# Mutating a minibinder against an ArsR family regulator

The target was an ArsR family transcriptional regulator from Acidithiobacillus.

Target sequence: MQMLRNKDYDRILRCLHNGPKTTKEVADAIHVPCLRANHLMIDLAKQGRVYAHHCTTNATGSPVNVWALRGTHDQPNLRSALQALPREG

Starting binder: SEIERLKRRARRAFRRYRRARRRGASDAELIRASIRFFLLAIQLILAMLDAGKPVSQKIAELVILYANSNVRPPESDIKEAYRALLGGDPDLDQ

A model of the two together, with the target as the first chain:
């Protein structure tokens, strides 16, 4: 389990070197189900290795995160990232 | 104020999530209930930023993380967001 998760983390990080990707793009690139990719992206974000660079919409109009590698000096723009998300009410 | 209105709405959303969890609701239901809380948390964070109030970058990133994810948040993460944005003990919320 732990060795498979570490292998998937490495694949994701390599995949993101080419630029930001949605969770679905990551899932397709490393050949895992999208639900597993969701969990892996959250793990990596909590480790400080990736972040939600911005939000976009998928084919059904639902918002999705676009993930990027966190660099040494990168700071997410909180207001911009938050404003891209859907609002209730 | 808008901030206080959003806090009340977020507390209600948290209580709905907590009731669903205590009922043993499915992961899908718990995910939907938690997303409702996190979307209100986003609105609250934006209102706080507009008012010049401090907002932890860690907490804002955590909220963004779960608002767009189809992932059930660990209890510690949703409670951490509650404490940071609403104050008090989420286990004592009435």
């Amino acid at each position: 389990m732990q060795m498979l998760r570490n292998k998937d983390y490495d694949r994701i990080l390599r995949c993101l070197h080419n630029g930001p990707k949605t969770t679905k793009e990551v899932a397709d690139a490393i050949h895992v189900p999208c639900l597993r990719a969701n969990h892996l992206m959250i793990d990596l974000a909590k480790q400080g290795r990736v972040y939600a660079h911005h939000c976009t919409t998928n084919a059904t109009g639902s918002p999705v995160n676009v993930w990027a590698l966190r660099g040494t000096h990168d700071q997410p723009n909180l207001r911009s990232a938050l404003q891209a998300l859907p609002r209730e009410g | 104020s808008e901030i206080e209105r959003l806090k009340r709405r977020a507390r209600r959303a948290f209580r709905r999530y907590r009731r669903a969890r205590r009922r043993g609701a499915s992961d899908a239901e718990l995910i939907r209930a938690s997303i409702r809380f996190f979307l209100l948390a986003i609105q609250l964070i934006l209102a706080m930023l507009d008012a010049g109030k401090p907002v932890s970058q860690k907490i804002a990133e955590l909220v963004i993380l779960y608002a767009n994810s189809n992932v059930r948040p660990p209890e510690s993460d949703i409670k951490e967001a509650y404490r940071a944005l609403l104050g008090g003990d989420p286990d004592l919320d009435q």

All structures and binding outcomes here came from computational prediction, not from measurement.

## 1. E61->R

Binder E61, on helix 3, formed a salt bridge with target R70 and lay against P76. The arginine candidate ranked worse than the starting design and could not be placed reliably on the target. A positive charge facing R70 probably turned attraction into repulsion.

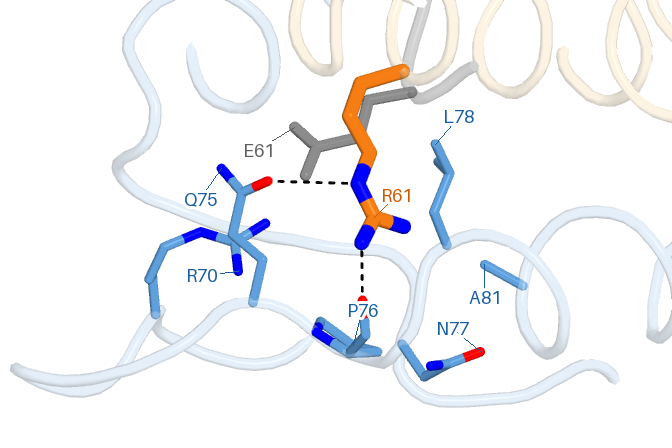
E61->R near target R70, Q75 and P76, with the old side chain gray, the new one orange and target residues blue. In every panel, a dashed line is a polar contact in that particular model; the discussion ignores those that don't recur across predictions.

## 2. E61->D

Aspartate kept the charge that paired binder E61 with target R70. It was predicted to bind worse, with no dependable binding mode, so glutamate stayed. Being one carbon shorter, aspartate may not have reached R70.

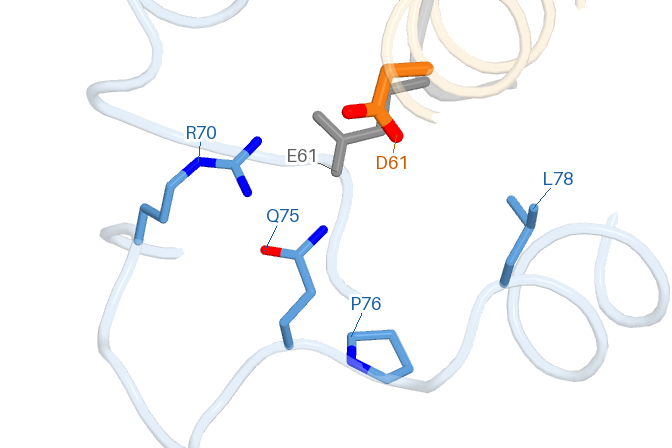
E61->D with target R70, Q75, P76 and L78.

## 3. N68->F

Binder N68, on helix 3, touched target P63 and hydrogen-bonded to N65. Phenylalanine was predicted to be deleterious and left the complex uncertain. Its ring cannot supply that hydrogen bond and may have been too bulky.

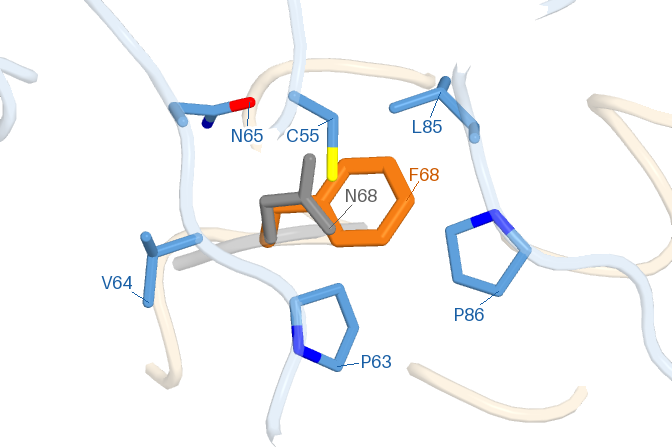
N68->F beside target P63, V64 and N65.

## 4. L40->N, D77->A

Binder L40, on helix 2, grazed target E88, while D77, on helix 4, formed a salt bridge with target K46. This candidate ranked worse and was dropped. No reliable complex emerged. Losing the charge opposite K46 was a plausible cause, though neither mutation was tested alone.

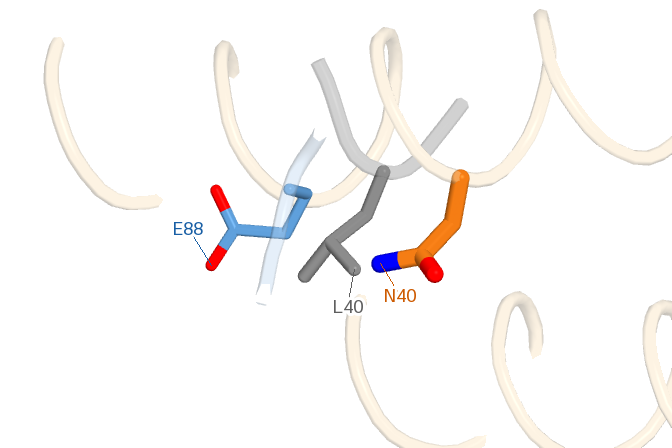
L40->N next to target E88.

## 5. L65->I

Binder L65, on helix 3, rested on a hydrophobic patch formed by target I42, A45 and W67. Isoleucine was expected to enhance affinity, and this candidate became the running best. I65 kept those neighbors and added a backbone hydrogen bond to target N65. Its branched shape may have seated the helix more closely.

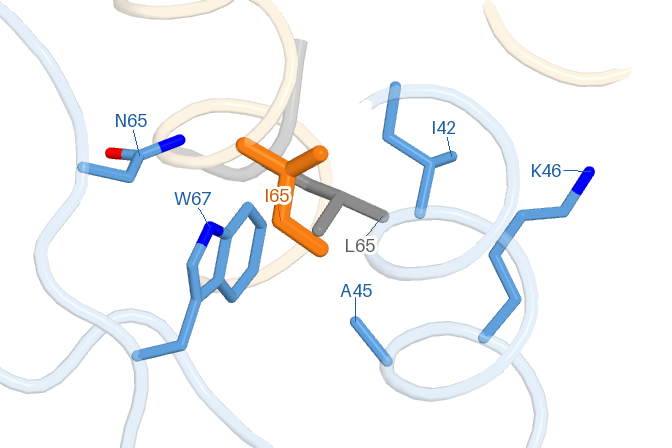
L65->I among target I42, A45, N65 and W67.

## 6. R9->K, Q43->R, E61->K

In the binder, R9 on helix 1 had no consistent target contact, Q43 on helix 2 brushed target E88, and E61 paired with target R70. The candidate ranked far worse than the running best, and its placement was unreliable. Charge reversal opposite R70 was the likeliest cause, echoing candidate 1.

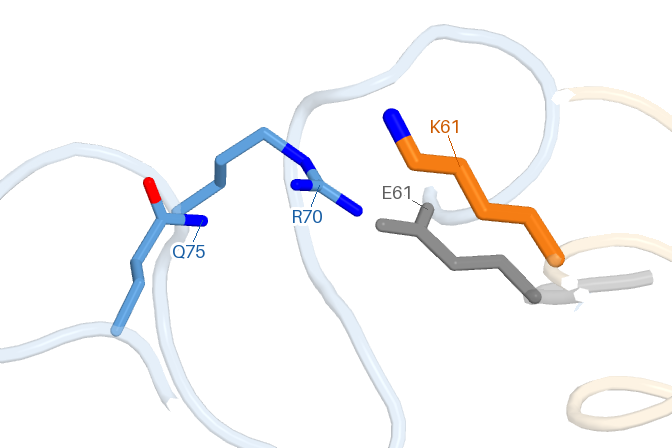
E61->K with target R70 and Q75.

## 7. R36->Y, I64->M

Binder R36, on helix 2, formed a salt bridge with target E88, and I64, on helix 3, leaned on target L82 and L85. The pair was predicted to be neutral and was not kept. Y36 only skimmed E88, while M64 reached target A52, H54, A81 and L82. Wider contact by methionine may have offset the lost bridge, or both changes may have mattered little.

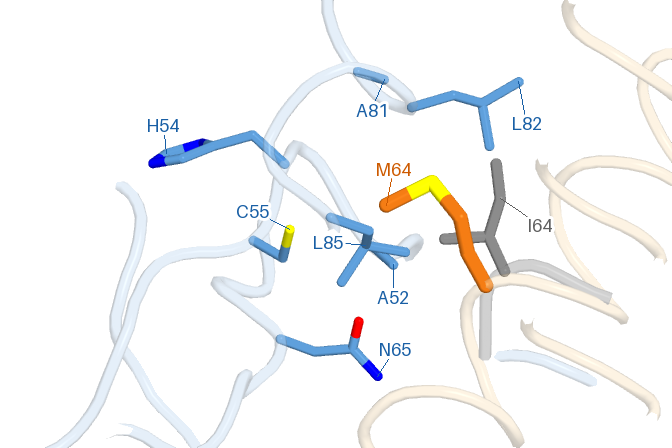
I64->M among target A52, H54, A81, L82 and L85.

## 8. L39->F, I65->K, S69->G

Binder L39, on helix 2, contacted target E88, and I65 covered the hydrophobic patch. S69, in the loop after helix 3, lightly touched target N38, I42 and N65. Predicted binding was far worse, with no trustworthy arrangement of the chains. Lysine probably suited the nonpolar patch poorly, and glycine may have loosened the loop.

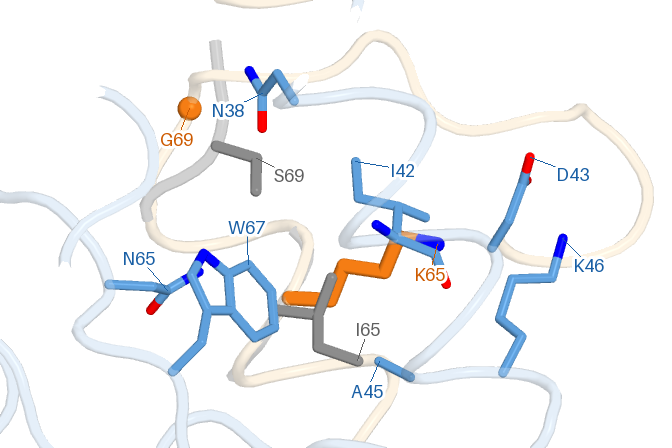
I65->K and S69->G, overlaid on the earlier design's pose, near target N38, I42, A45, N65 and W67.

## 9. L46->W, A60->M, N68->Q

Binder L46, on helix 2, met target L82 and Q83. On helix 3, A60 sat against target L78, and N68 touched target V64 and hydrogen-bonded to N65. This candidate was expected to be a far weaker binder and could not be positioned with confidence. Every replacement was larger, so crowding was a reasonable explanation.

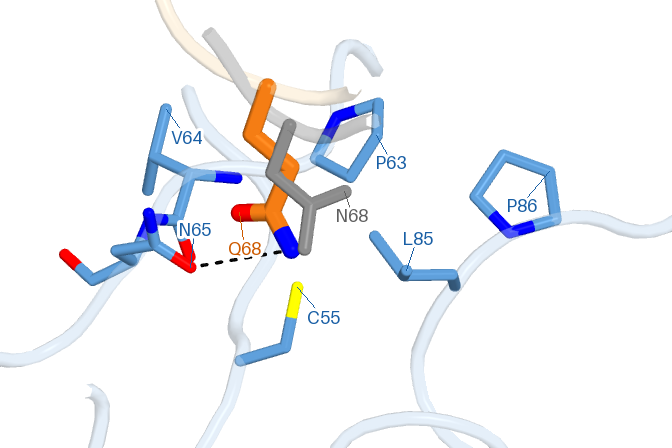
N68->Q beside target P63, V64 and N65.

## 10. I42->G, P74->D

Binder I42, on helix 2, lay against target L82 and L85, and the loop residue P74 just reached target K46. The candidate ranked far better and became the running best.

D74 formed a salt bridge with K46, while G42 kept only faint contact with L82. Elsewhere, binder R9 gained a hydrogen bond to the backbone of target E88, L39 met P86, and L40 met E88. The new charge pair may have helped, and removing bulk may have let the target's tail settle against helix 2. Their contributions could not be separated.

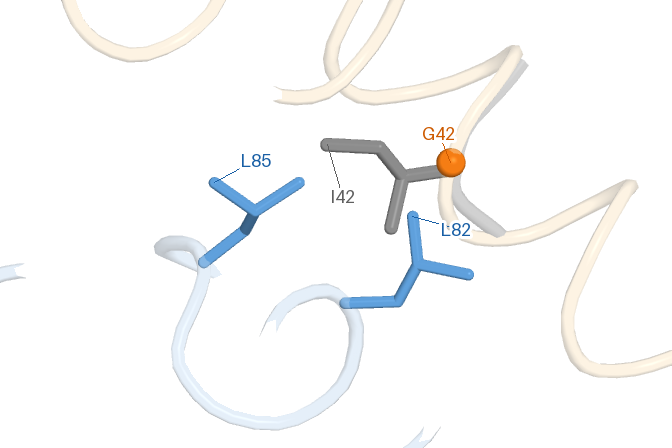
I42->G with target L82 and L85.

## 11. L46->F, I64->D

Binder L46 contacted target R79, L82 and Q83, and I64 contacted target A81 and L82. Together the mutations were predicted to be strongly deleterious, and no convincing complex formed. Burying aspartate against nonpolar residues was probably costly, and the larger ring at 46 may have added strain.

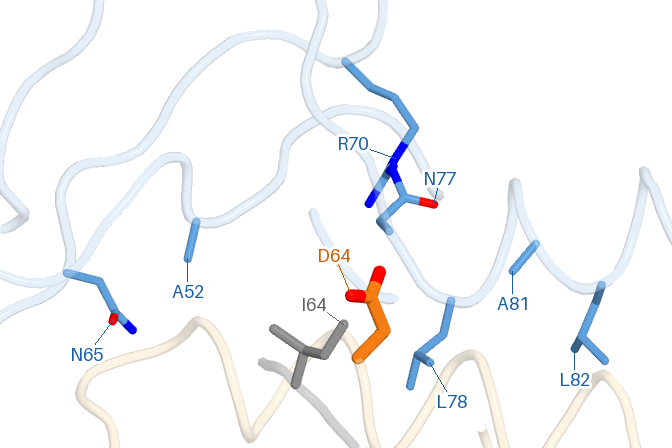
I64->D near target A52, L78, A81 and L82.

## 12. I45->A, I65->Q, D74->S

Binder I45, on helix 2, touched target L82, I65 occupied the patch around target W67, and D74 paired with target K46. This candidate ranked far worse, with an uncertain binding mode. Each mutation removed hydrophobic surface or a charge partner, so any could have contributed.

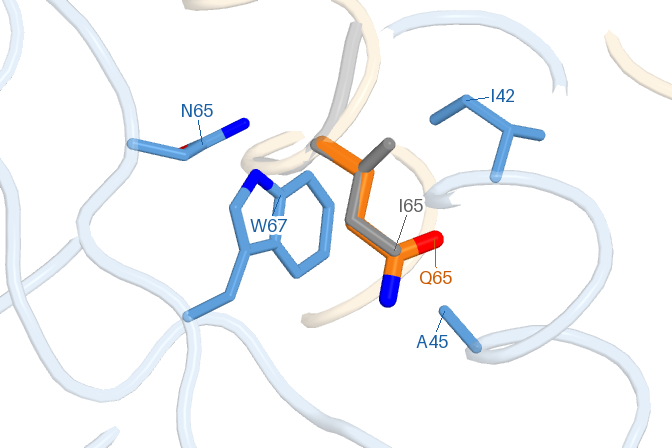
I65->Q among target I42, A45, N65 and W67.

## 13. L40->H, I45->L, L49->V

All three binder positions lay on helix 2: L40 against target E88, I45 against L82, and L49 loosely beside R79 and L82. The candidate was predicted to bind better and took over as the running best.

H40 and L45 kept the same partners, and V49 settled against R79. Binder E61 gained a hydrogen bond to target Q75, and I64 reached L85. Contacts from binder R9 to the target's E88 backbone, E61 to P76 and A67 to L85 fell away. The pattern suggested a small repositioning of the helices, with no single mutation clearly responsible.

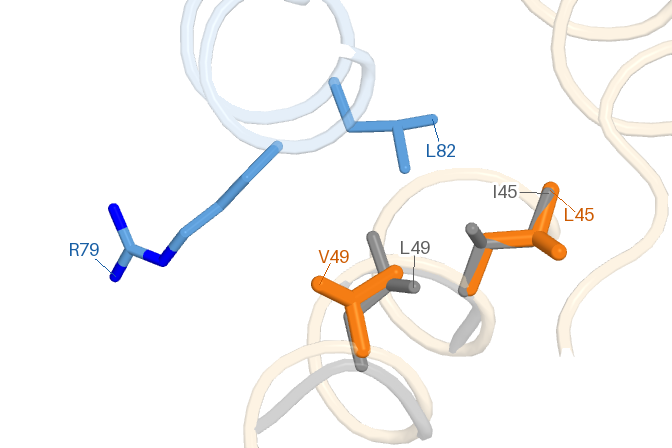
L49->V and I45->L with target R79 and L82.

## 14. V49->L

This mutation restored leucine where binder V49 touched target R79. It was expected to reduce affinity, so valine stayed. L49 still met R79 and binder A67 regained target L85, but E61 lost target Q75 and I64 lost L85. This partial reversal suggested that the smaller valine accounted for some of the previous gain.

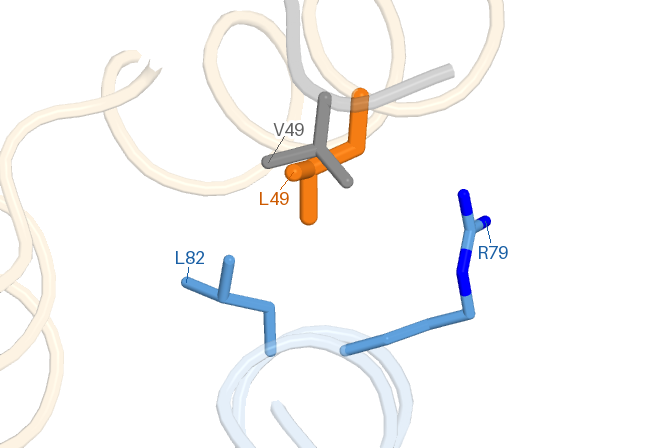
V49->L with target R79 and L82.

## 15. R9->K, Q57->A, Y66->E

Binder R9 now grazed target E88. On helix 3, Q57 lightly touched target R70, Q75 and L78, and Y66 lay over target I42. The candidate ranked far worse and was set aside.

K9 and A57 made no lasting contacts, and E66 hardly reached I42. Binder S69 lost its hydrogen bond to target N65 and D77 lost close packing with K46, although V71 gained target L35. Replacing an aromatic ring with a charge beside I42 may have unsettled the adjoining loop.

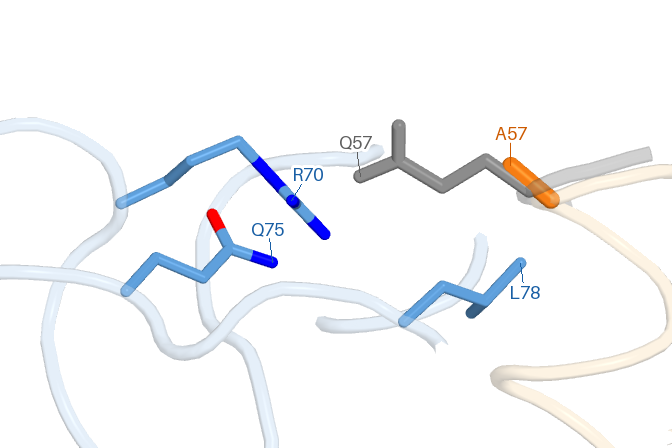
Q57->A near target R70, Q75 and L78.

## 16. R9->K, I65->Q, D77->L

Binder R9 skimmed target E88, I65 sat on target I42, A45 and W67, and D77 formed a salt bridge with target K46. A far weaker binder was predicted, without a reliable placement. As in candidate 12, a polar residue at 65 came with the loss of an acid facing K46, and either could explain the result.

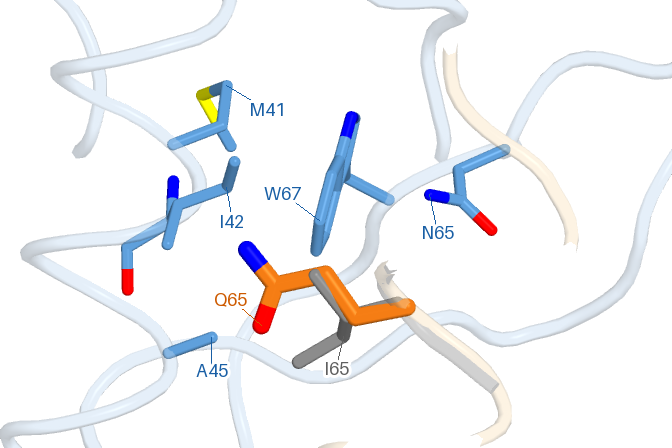
I65->Q, overlaid on the earlier design's pose, with target M41, I42, A45, N65 and W67.

## 17. L39->F

Binder L39 rested against target P86 and E88. Phenylalanine ranked about the same, and leucine was retained. F39 kept both contacts and added target R87, so the tail seemed to accommodate a ring without rewarding it. This made F39 a less likely culprit in candidate 8.

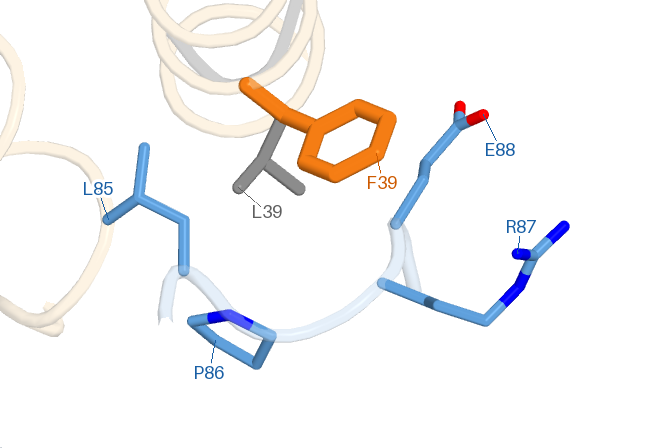
L39->F along target L85, P86, R87 and E88.

## 18. E61->K, A67->G, D74->Q

Binder E61 engaged target R70 and Q75, A67 on helix 3 brushed target L85, and D74 paired with target K46. These mutations were expected to reduce affinity sharply and gave no credible complex. Removing the acids opposite R70 and K46 was the probable cause, and glycine may also have destabilized the helix.

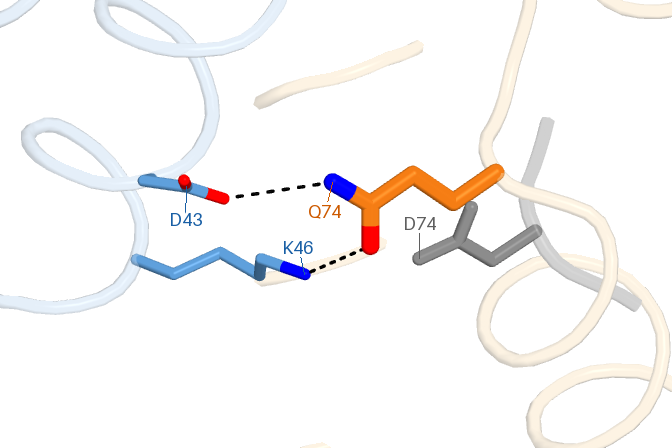
D74->Q near target D43 and K46.

## 19. L46->D, I65->M

Binder L46 contacted target R79, L82 and Q83, while I65 covered target I42, A45 and W67. The candidate ranked far worse, leaving the running best unchanged.

D46 formed a salt bridge with R79 but lost L82 and Q83. M65 kept I42, W67 and the backbone hydrogen bond but lost A45. Binder E61 also lost target Q75, while A67 gained L85. The new charge pair apparently did not make up for the lost nonpolar contact.

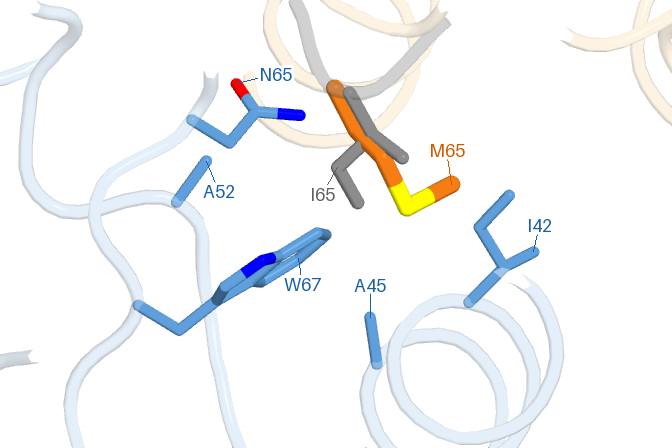
I65->M among target I42, A45, A52, N65 and W67.

## The best design and what the predictions favored

Candidate 13 was the best overall, carrying L40->H, I42->G, I45->L, L49->V, L65->I and P74->D. It ranked far better than the starting design, and its interface was predicted with confidence.

Final binder: SEIERLKRRARRAFRRYRRARRRGASDAELIRASIRFFLHAGQLLLAMVDAGKPVSQKIAELVIIYANSNVRPDESDIKEAYRALLGGDPDLDQ

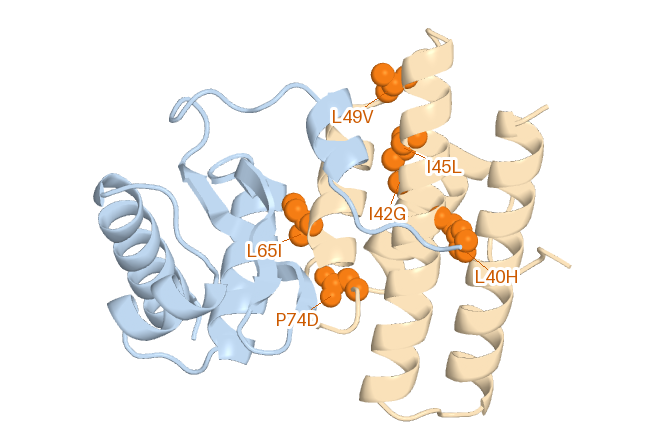
The final complex, with the target pale blue, the binder pale orange and side chains that differ from the start shown as orange spheres.

The predictions favored medium-sized hydrophobic side chains at the center of the interface. Binder I65 suited target I42, A45 and W67 better than leucine, with Y66 alongside. Binder L45, L46, A60 and I64 covered the target's L78 to L85 stretch. Nearby, less bulk was preferred: valine at 49, and glycine at 42, although the latter was tested only together with D74.

Around this core, the favored design placed acids opposite the target's basic residues: E61 at R70, D74 and D77 at K46, and D50 at R79. Position 61 appeared to need both the charge and the length of glutamate. The small polar N68 and S69 hydrogen-bonded to target N65. Binder R36, L39, H40 and Q43 met the target's tail, where substitutions at 36 and 39 seemed tolerated.

The clearest things to avoid were arginine or aspartate at binder position 61, phenylalanine at 68 and leucine at 49. On the weaker evidence of combined mutations, the predictions also disfavored polar or charged residues at 46, 64, 65 and 66, aromatic bulk at 46, and removal of either acid facing target K46.